# Editing a nanobody against an Oceanospirillum protein

The target is the pyridoxamine 5'-phosphate oxidase N-terminal domain-containing protein from Oceanospirillum.

Target sequence: MSLSLSEVQIEQQAFRAQCQSLVLSTLNEHQCPETSYAPFVTDDAGNHYIFVSELAAHTRHLLANQKVSWMLIADEQDTRQIFARRRFTCLGRAEVISRDAPEYSPRLEQMQAQFGEIIDLLKSLNDFYLIKLCPTQATYVRGFGQAYRLTGEGLNDIEHLQRS

Starting nanobody, numbered sequentially rather than by an antibody scheme: QVQLVETGGGLVQAGGSLRLSCATSGFTISNYATGWYRQAPGKERELVASILTTGFTQYADSVKGRFTISRDNAKNTISLEMNSLKPDDTAVYYCNILRLGRDAEWNWGQGTQVTVSS

The predicted pose of the binder on its target:
Amino acid sequence: MSLSLSEVQIEQQAFRAQCQSLVLSTLNEHQCPETSYAPFVTDDAGNHYIFVSELAAHTRHLLANQKVSWMLIADEQDTRQIFARRRFTCLGRAEVISRDAPEYSPRLEQMQAQFGEIIDLLKSLNDFYLIKLCPTQATYVRGFGQAYRLTGEGLNDIEHLQRS
Amino acid sequence: QVQLVETGGGLVQAGGSLRLSCATSGFTISNYATGWYRQAPGKERELVASILTTGFTQYADSVKGRFTISRDNAKNTISLEMNSLKPDDTAVYYCNILRLGRDAEWNWGQGTQVTVSS
């Protein structure tokens, strides 16, 4: 039985909920893209939050330029056809969450619940930033000919990307 | 072996309430997205409510404020509280566990009939 668009929405949400880390693309000082990696947690609106050190180039890039892209991708072992590897790719912007913001401590508590006591160590360091990755659009791929674009508030608008 | 068994359906008057329950075995349900779907005669199966592994829930617009999904990880059950039932809620209700690995495994129960009379 083929999936409806509403079922694909559930599937992409379930996929993202299973992931713990993302591949990150940021712009350096020369406006060139650089690839990196970060663990993340989500909120109920679909934003992704990373907790990253200023020692990492991606942190300095995001402090200087909020344009960002990121990808959640299945392990190769969990892929039948490597050309159609399950993945969720976002385009959006980064927002630094101030240590004084009301969402700062609850978000770090969420990270601690998911990743453990390492978060206690990291939050004691002065060079760590909580960064919210706010998607403006995303693409979900689940198989050959099965790519979907998500847009709108909370990525609630979904359409099948078809060849013409 | 994976099994899902729905109970709690039946005939109820409009404005009434029902509680559906889905007993599961072969899963640790907290590891998967879970949900309730329904299908009326001649219509496509539609989402009613879901819970993600994160605990976040969502509801079809037609049931918001009237239905509540929950899960009990210790008992391996997924429940749907249905209040203020309307004749339009008449359908076969299916519970679902979505297991993502190499394939997307949409695991369905056999369904339970809910009939709302005027």

All structures and binding effects described here are computed, not measured.

## 1. Ala33Trp

Ala33, in the nanobody's CDR1, rests against Ala14 on a target helix. Replacing it with tryptophan is predicted to be very harmful.

The calculation cannot place this candidate reliably, so there are no new contacts to interpret. A plausible explanation is that two facing alanines leave too little room for an indole ring. The starting design remains the running best.

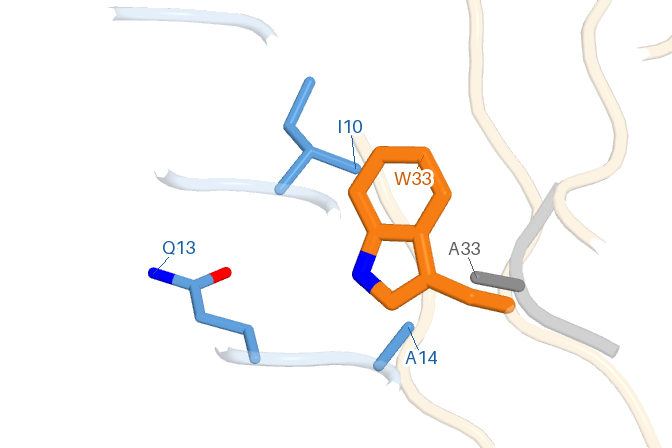
Ala33Trp beside target Ile10, Gln13 and Ala14, with the old side chain gray, the new one orange and target residues blue. Each close-up shows one of several predicted models, with close polar atoms joined by dashes; a bond that most other predictions lack is treated as absent in the text.

## 2. Leu52Phe

Leu52 in CDR2 lies against target Gln13, on the same helix. With phenylalanine here, the nanobody is predicted to bind better.

The ring keeps the Gln13 contact and also reaches target Ile10 and Ala14. It probably helps by covering nonpolar surface across neighboring helical turns. Phe52 joins the running best.

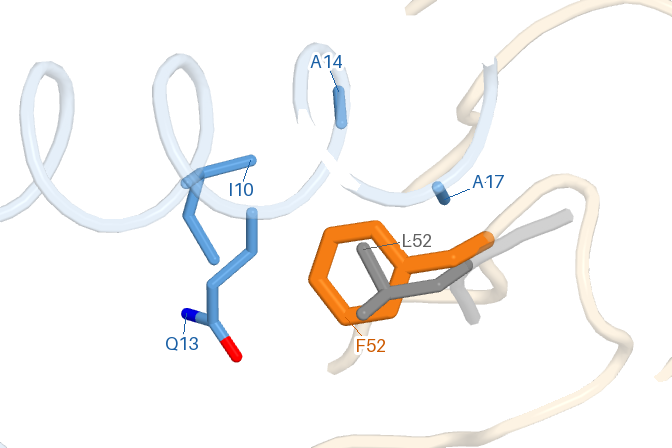
Leu52Phe with target Ile10, Gln13, Ala14 and Ala17.

## 3. Ser50Met

Ser50 in CDR2 only grazes target Ile10. The edit to methionine is predicted to be harmless, with no clear benefit.

Met50 makes fuller contact with Ile10, and binder Leu100 gains a backbone hydrogen bond to target Gln18. The cost of ordering a flexible side chain may offset these gains. The running best keeps Ser50.

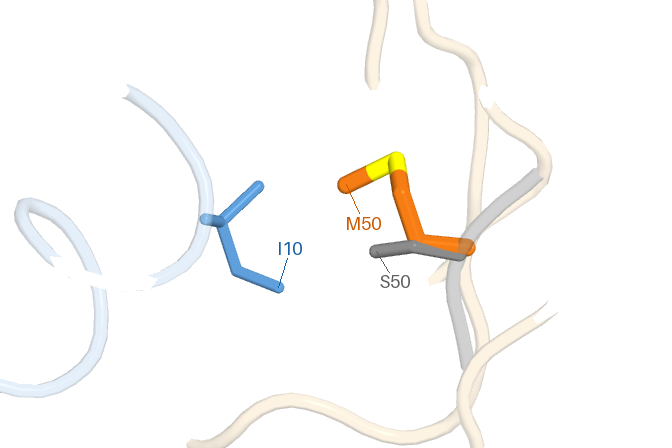
Ser50Met next to target Ile10.

## 4. Asp103Ser

Asp103 in CDR3 forms a salt bridge with Arg80 in a target loop. The serine candidate is a poorer predicted binder.

Ser103 makes only glancing contact with target Arg80 and Arg86. Losing the negative charge beside these arginines is the likely cost, and Asp103 stays.

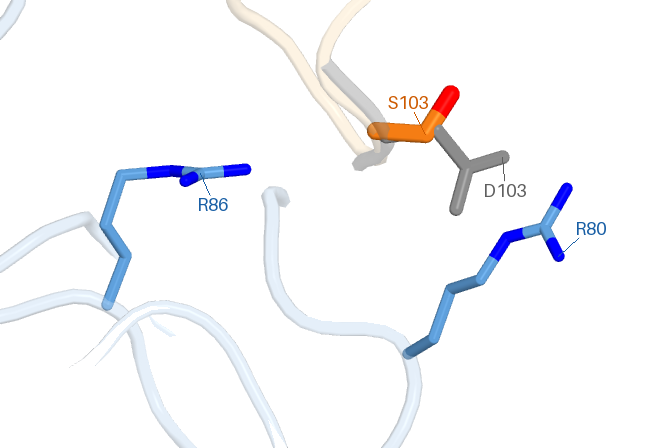
Asp103Ser with target Arg80 and Arg86.

## 5. Trp106Arg

Trp106 in CDR3 sits among target Leu3, Glu7, Ile10 and Glu11, and hydrogen-bonds to Glu11. Arginine in its place is predicted to impair binding.

The nanobody adopts a different pose, in which Arg106 has no consistent partner. A positive charge might look attractive near two glutamates, but it apparently cannot replace the indole's combination of broad surface and hydrogen bonding. Trp106 is retained.

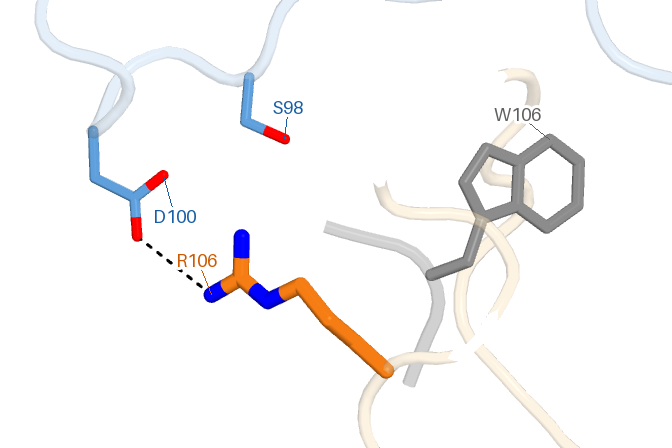
Trp106Arg with target Ser98 and Asp100, the old binder superimposed on the new pose.

## 6. Ser50Tyr

This candidate puts tyrosine in place of Ser50, which has only marginal contact with target Ile10. The edit is favored by the calculation.

Tyr50 settles against Ile10. Methionine reaches that residue too, so contact alone does not explain the gain; a flat, less flexible ring may cover it more effectively. The running best now carries Tyr50 and Phe52.

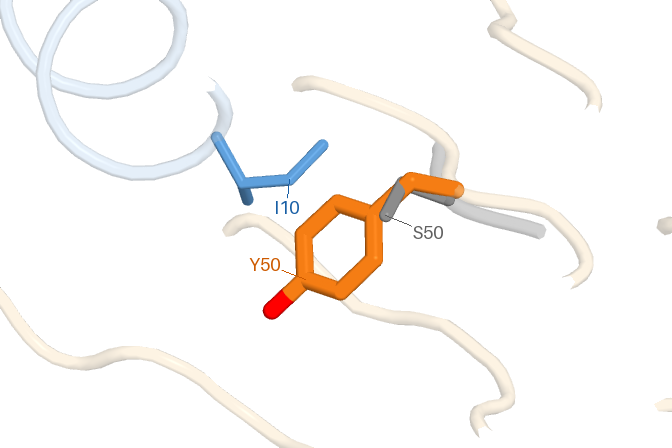
Ser50Tyr next to target Ile10.

## 7. Tyr50Trp

Tyr50, lying against target Ile10, is exchanged for tryptophan. This candidate is predicted to bind far worse.

Trp50 still meets Ile10, and contacts even appear elsewhere: binder Tyr37 hydrogen-bonds to target Ser6, while binder Leu98 and Ala104 reach target Ile10 and Glu11, respectively. These contacts do not account for the result. Perhaps the wider ring strains a space that suits tyrosine, which stays in the running best.

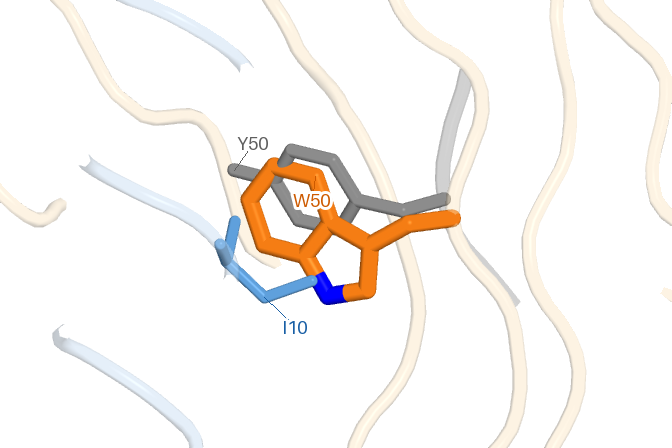
Tyr50Trp next to target Ile10.

## 8. Phe52Leu

Phe52 spans target Ile10, Gln13 and Ala14, and this edit restores the original leucine with Tyr50 now present. The reversal is predicted to be harmful.

Leu52 touches Gln13 and Ala14 but misses Ile10. This suggests that phenylalanine's reach matters even when Tyr50 also covers Ile10. Phe52 is kept.

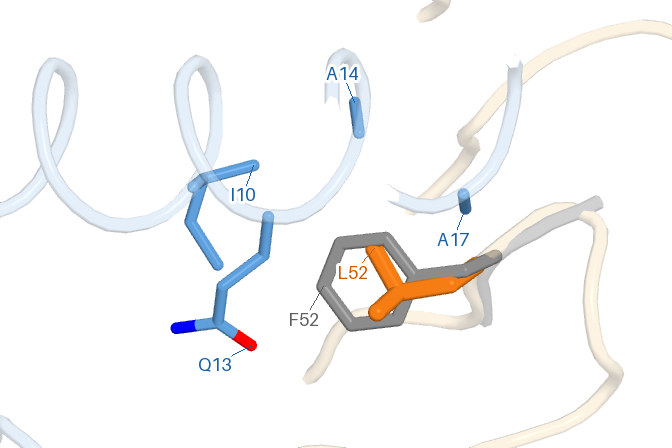
Phe52Leu with target Ile10, Gln13, Ala14 and Ala17.

## 9. Asp103Gln

Glutamine replaces Asp103, the salt-bridge partner of target Arg80. The candidate is disfavored by the calculation.

Like serine, Gln103 merely brushes target Arg80 and Arg86. Since both a short and a longer neutral side chain fall behind, charge seems to matter more here than polarity or length. Asp103 remains.

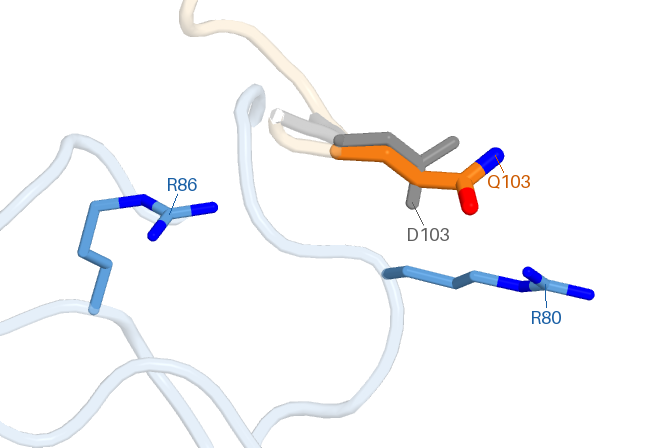
Asp103Gln with target Arg80 and Arg86.

## 10. Gly101Pro

Gly101 in CDR3 lightly touches the target loop residues Asp78 and Arg86. A proline here is predicted to impair binding.

Pro101 keeps only the faint Asp78 contact. Binder Leu100 loses its contact with target Glu11, while binder Ala104 gains one. Proline's restricted backbone may bend CDR3 away from a shape that glycine allows, and the edit is dropped.

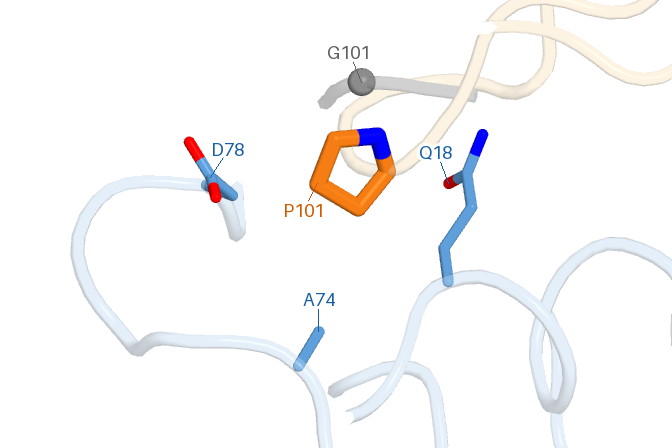
Gly101Pro with target Gln18, Ala74 and Asp78.

## 11. Leu100Phe

Leu100 in CDR3 nestles among target Glu11, Ala14, Phe15 and Gln18. Phenylalanine at this position is predicted to improve binding.

Phe100 keeps those partners and extends to target Arg86. Binder Leu98 also gains contact with target Ala14, and binder Ala104 with target Glu11. The larger ring probably fills the space between helix and loop more completely, and aromatic rings can pair favorably with arginine. Phe100 joins Tyr50 and Phe52 in the running best.

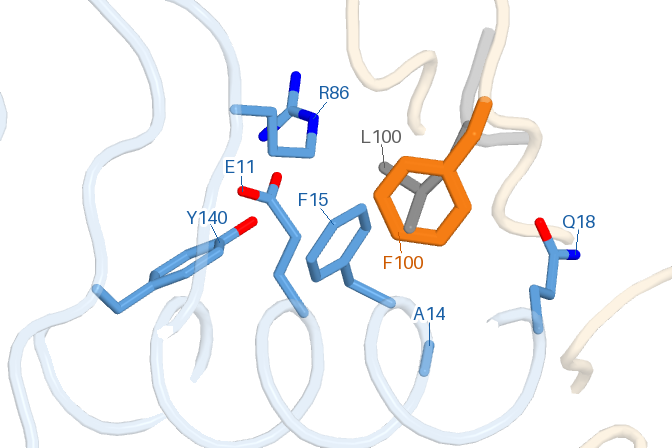
Leu100Phe with target Glu11, Ala14, Phe15, Gln18, Arg86 and Tyr140.

## 12. Ala104Lys

Ala104 in CDR3, now resting against target Glu11, becomes lysine. The result is a poorer predicted binder.

Lys104 finds no stable partner. Binder Glu105 forms a salt bridge with target Arg86 but also approaches the like-charged target Glu11. Binder Ala33 replaces Leu98 against target Ala14, and binder Arg102 loses target Asp78. The long side chain seems to rearrange the loop instead of pairing with Glu11. Ala104 stays.

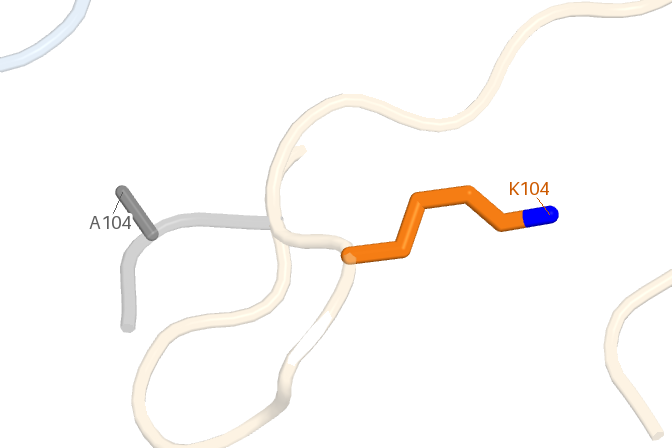
Ala104Lys with the old binder superimposed on the new pose and no target residue near enough to draw.

## 13. Thr54Asn

Thr54 in CDR2 leans on Ala17 of the target helix. With asparagine, the nanobody is predicted to bind about as well.

Asn54 preserves that contact, so either small polar residue appears adequate. The running best keeps Thr54.

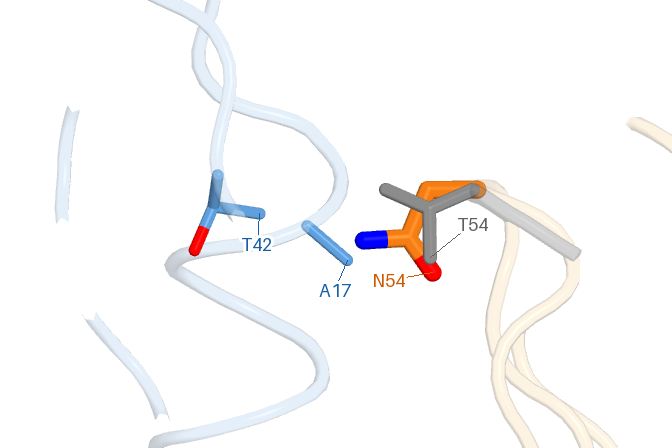
Thr54Asn with target Ala17 and Thr42.

## 14. Phe52Ala

Alanine replaces Phe52, whose ring covers target Ile10, Gln13 and Ala14. This edit is strongly disfavored by the calculation.

The pose shifts, leaving Ala52 just skimming target Ala17. In the nanobody framework, Arg45 loses its salt bridge to target Glu7, Leu47 leaves target Ile10, and Tyr37 moves from Glu7 to Ile10. Binder Tyr50 now touches Ala17 and binder Lys64 forms a salt bridge with target Asp44, apparently without compensating.

The order of phenylalanine, then leucine, then alanine suggests that nonpolar bulk here helps seat the whole nanobody. Phe52 is retained.

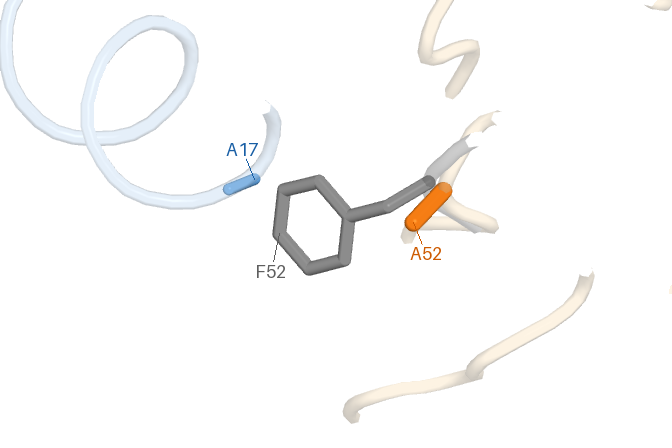
Phe52Ala with target Ala17, the old binder superimposed on the new pose.

## 15. Tyr32Phe

Tyr32 in CDR1 has no lasting contact with the target. Changing it to phenylalanine is predicted to be harmless but no help.

Phe32 does not engage the target either, so the hydroxyl probably matters little to the interface. The edit is not carried forward.

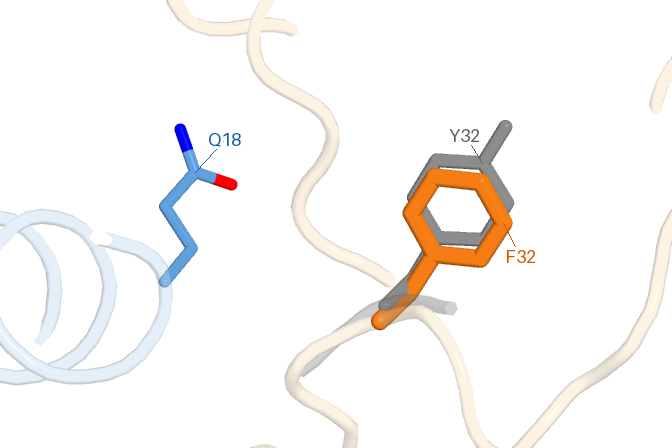
Tyr32Phe with target Gln18.

## The final design and what the predictions favor

The best design overall combines Ser50Tyr, Leu52Phe and Leu100Phe. It is predicted to bind far better than the starting nanobody, with a confidently modelled interface.

Final sequence: QVQLVETGGGLVQAGGSLRLSCATSGFTISNYATGWYRQAPGKERELVAYIFTTGFTQYADSVKGRFTISRDNAKNTISLEMNSLKPDDTAVYYCNILRFGRDAEWNWGQGTQVTVSS

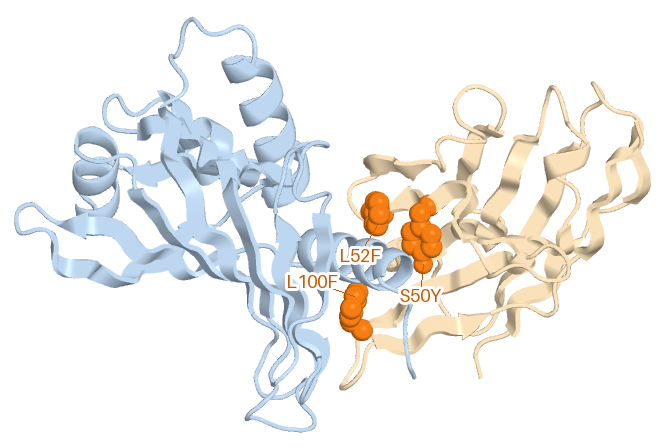
The final complex, with the target pale blue, the binder pale orange and side chains that differ from the start as orange spheres.

The predictions favor aromatic side chains of the appropriate size along the target helix from Glu7 to Gln18. Binder Tyr50 and Phe52 cover the area around target Ile10, Phe100 reaches from the helix to target Arg86, and Trp106 covers the helix's early turns while hydrogen-bonding to target Glu11. They also favor a negative charge at binder position 103, facing target Arg80.

Other modelled contacts include binder Arg45 with target Glu7, Gln58 with target Gln13, Thr53 with the backbone of target Ala17, and Phe56 with target Thr42 through Asp44. No candidate edits these positions, so their importance is untested.

The calculations argue against tryptophan at binder position 33 or 50, smaller residues at 52, neutral ones at 103 and arginine at 106. Within CDR3, they prefer the small Gly101 and Ala104 to proline and lysine, respectively. Overall, they favor a binder that covers the helix closely without crowding it and keeps the salt bridge to target Arg80.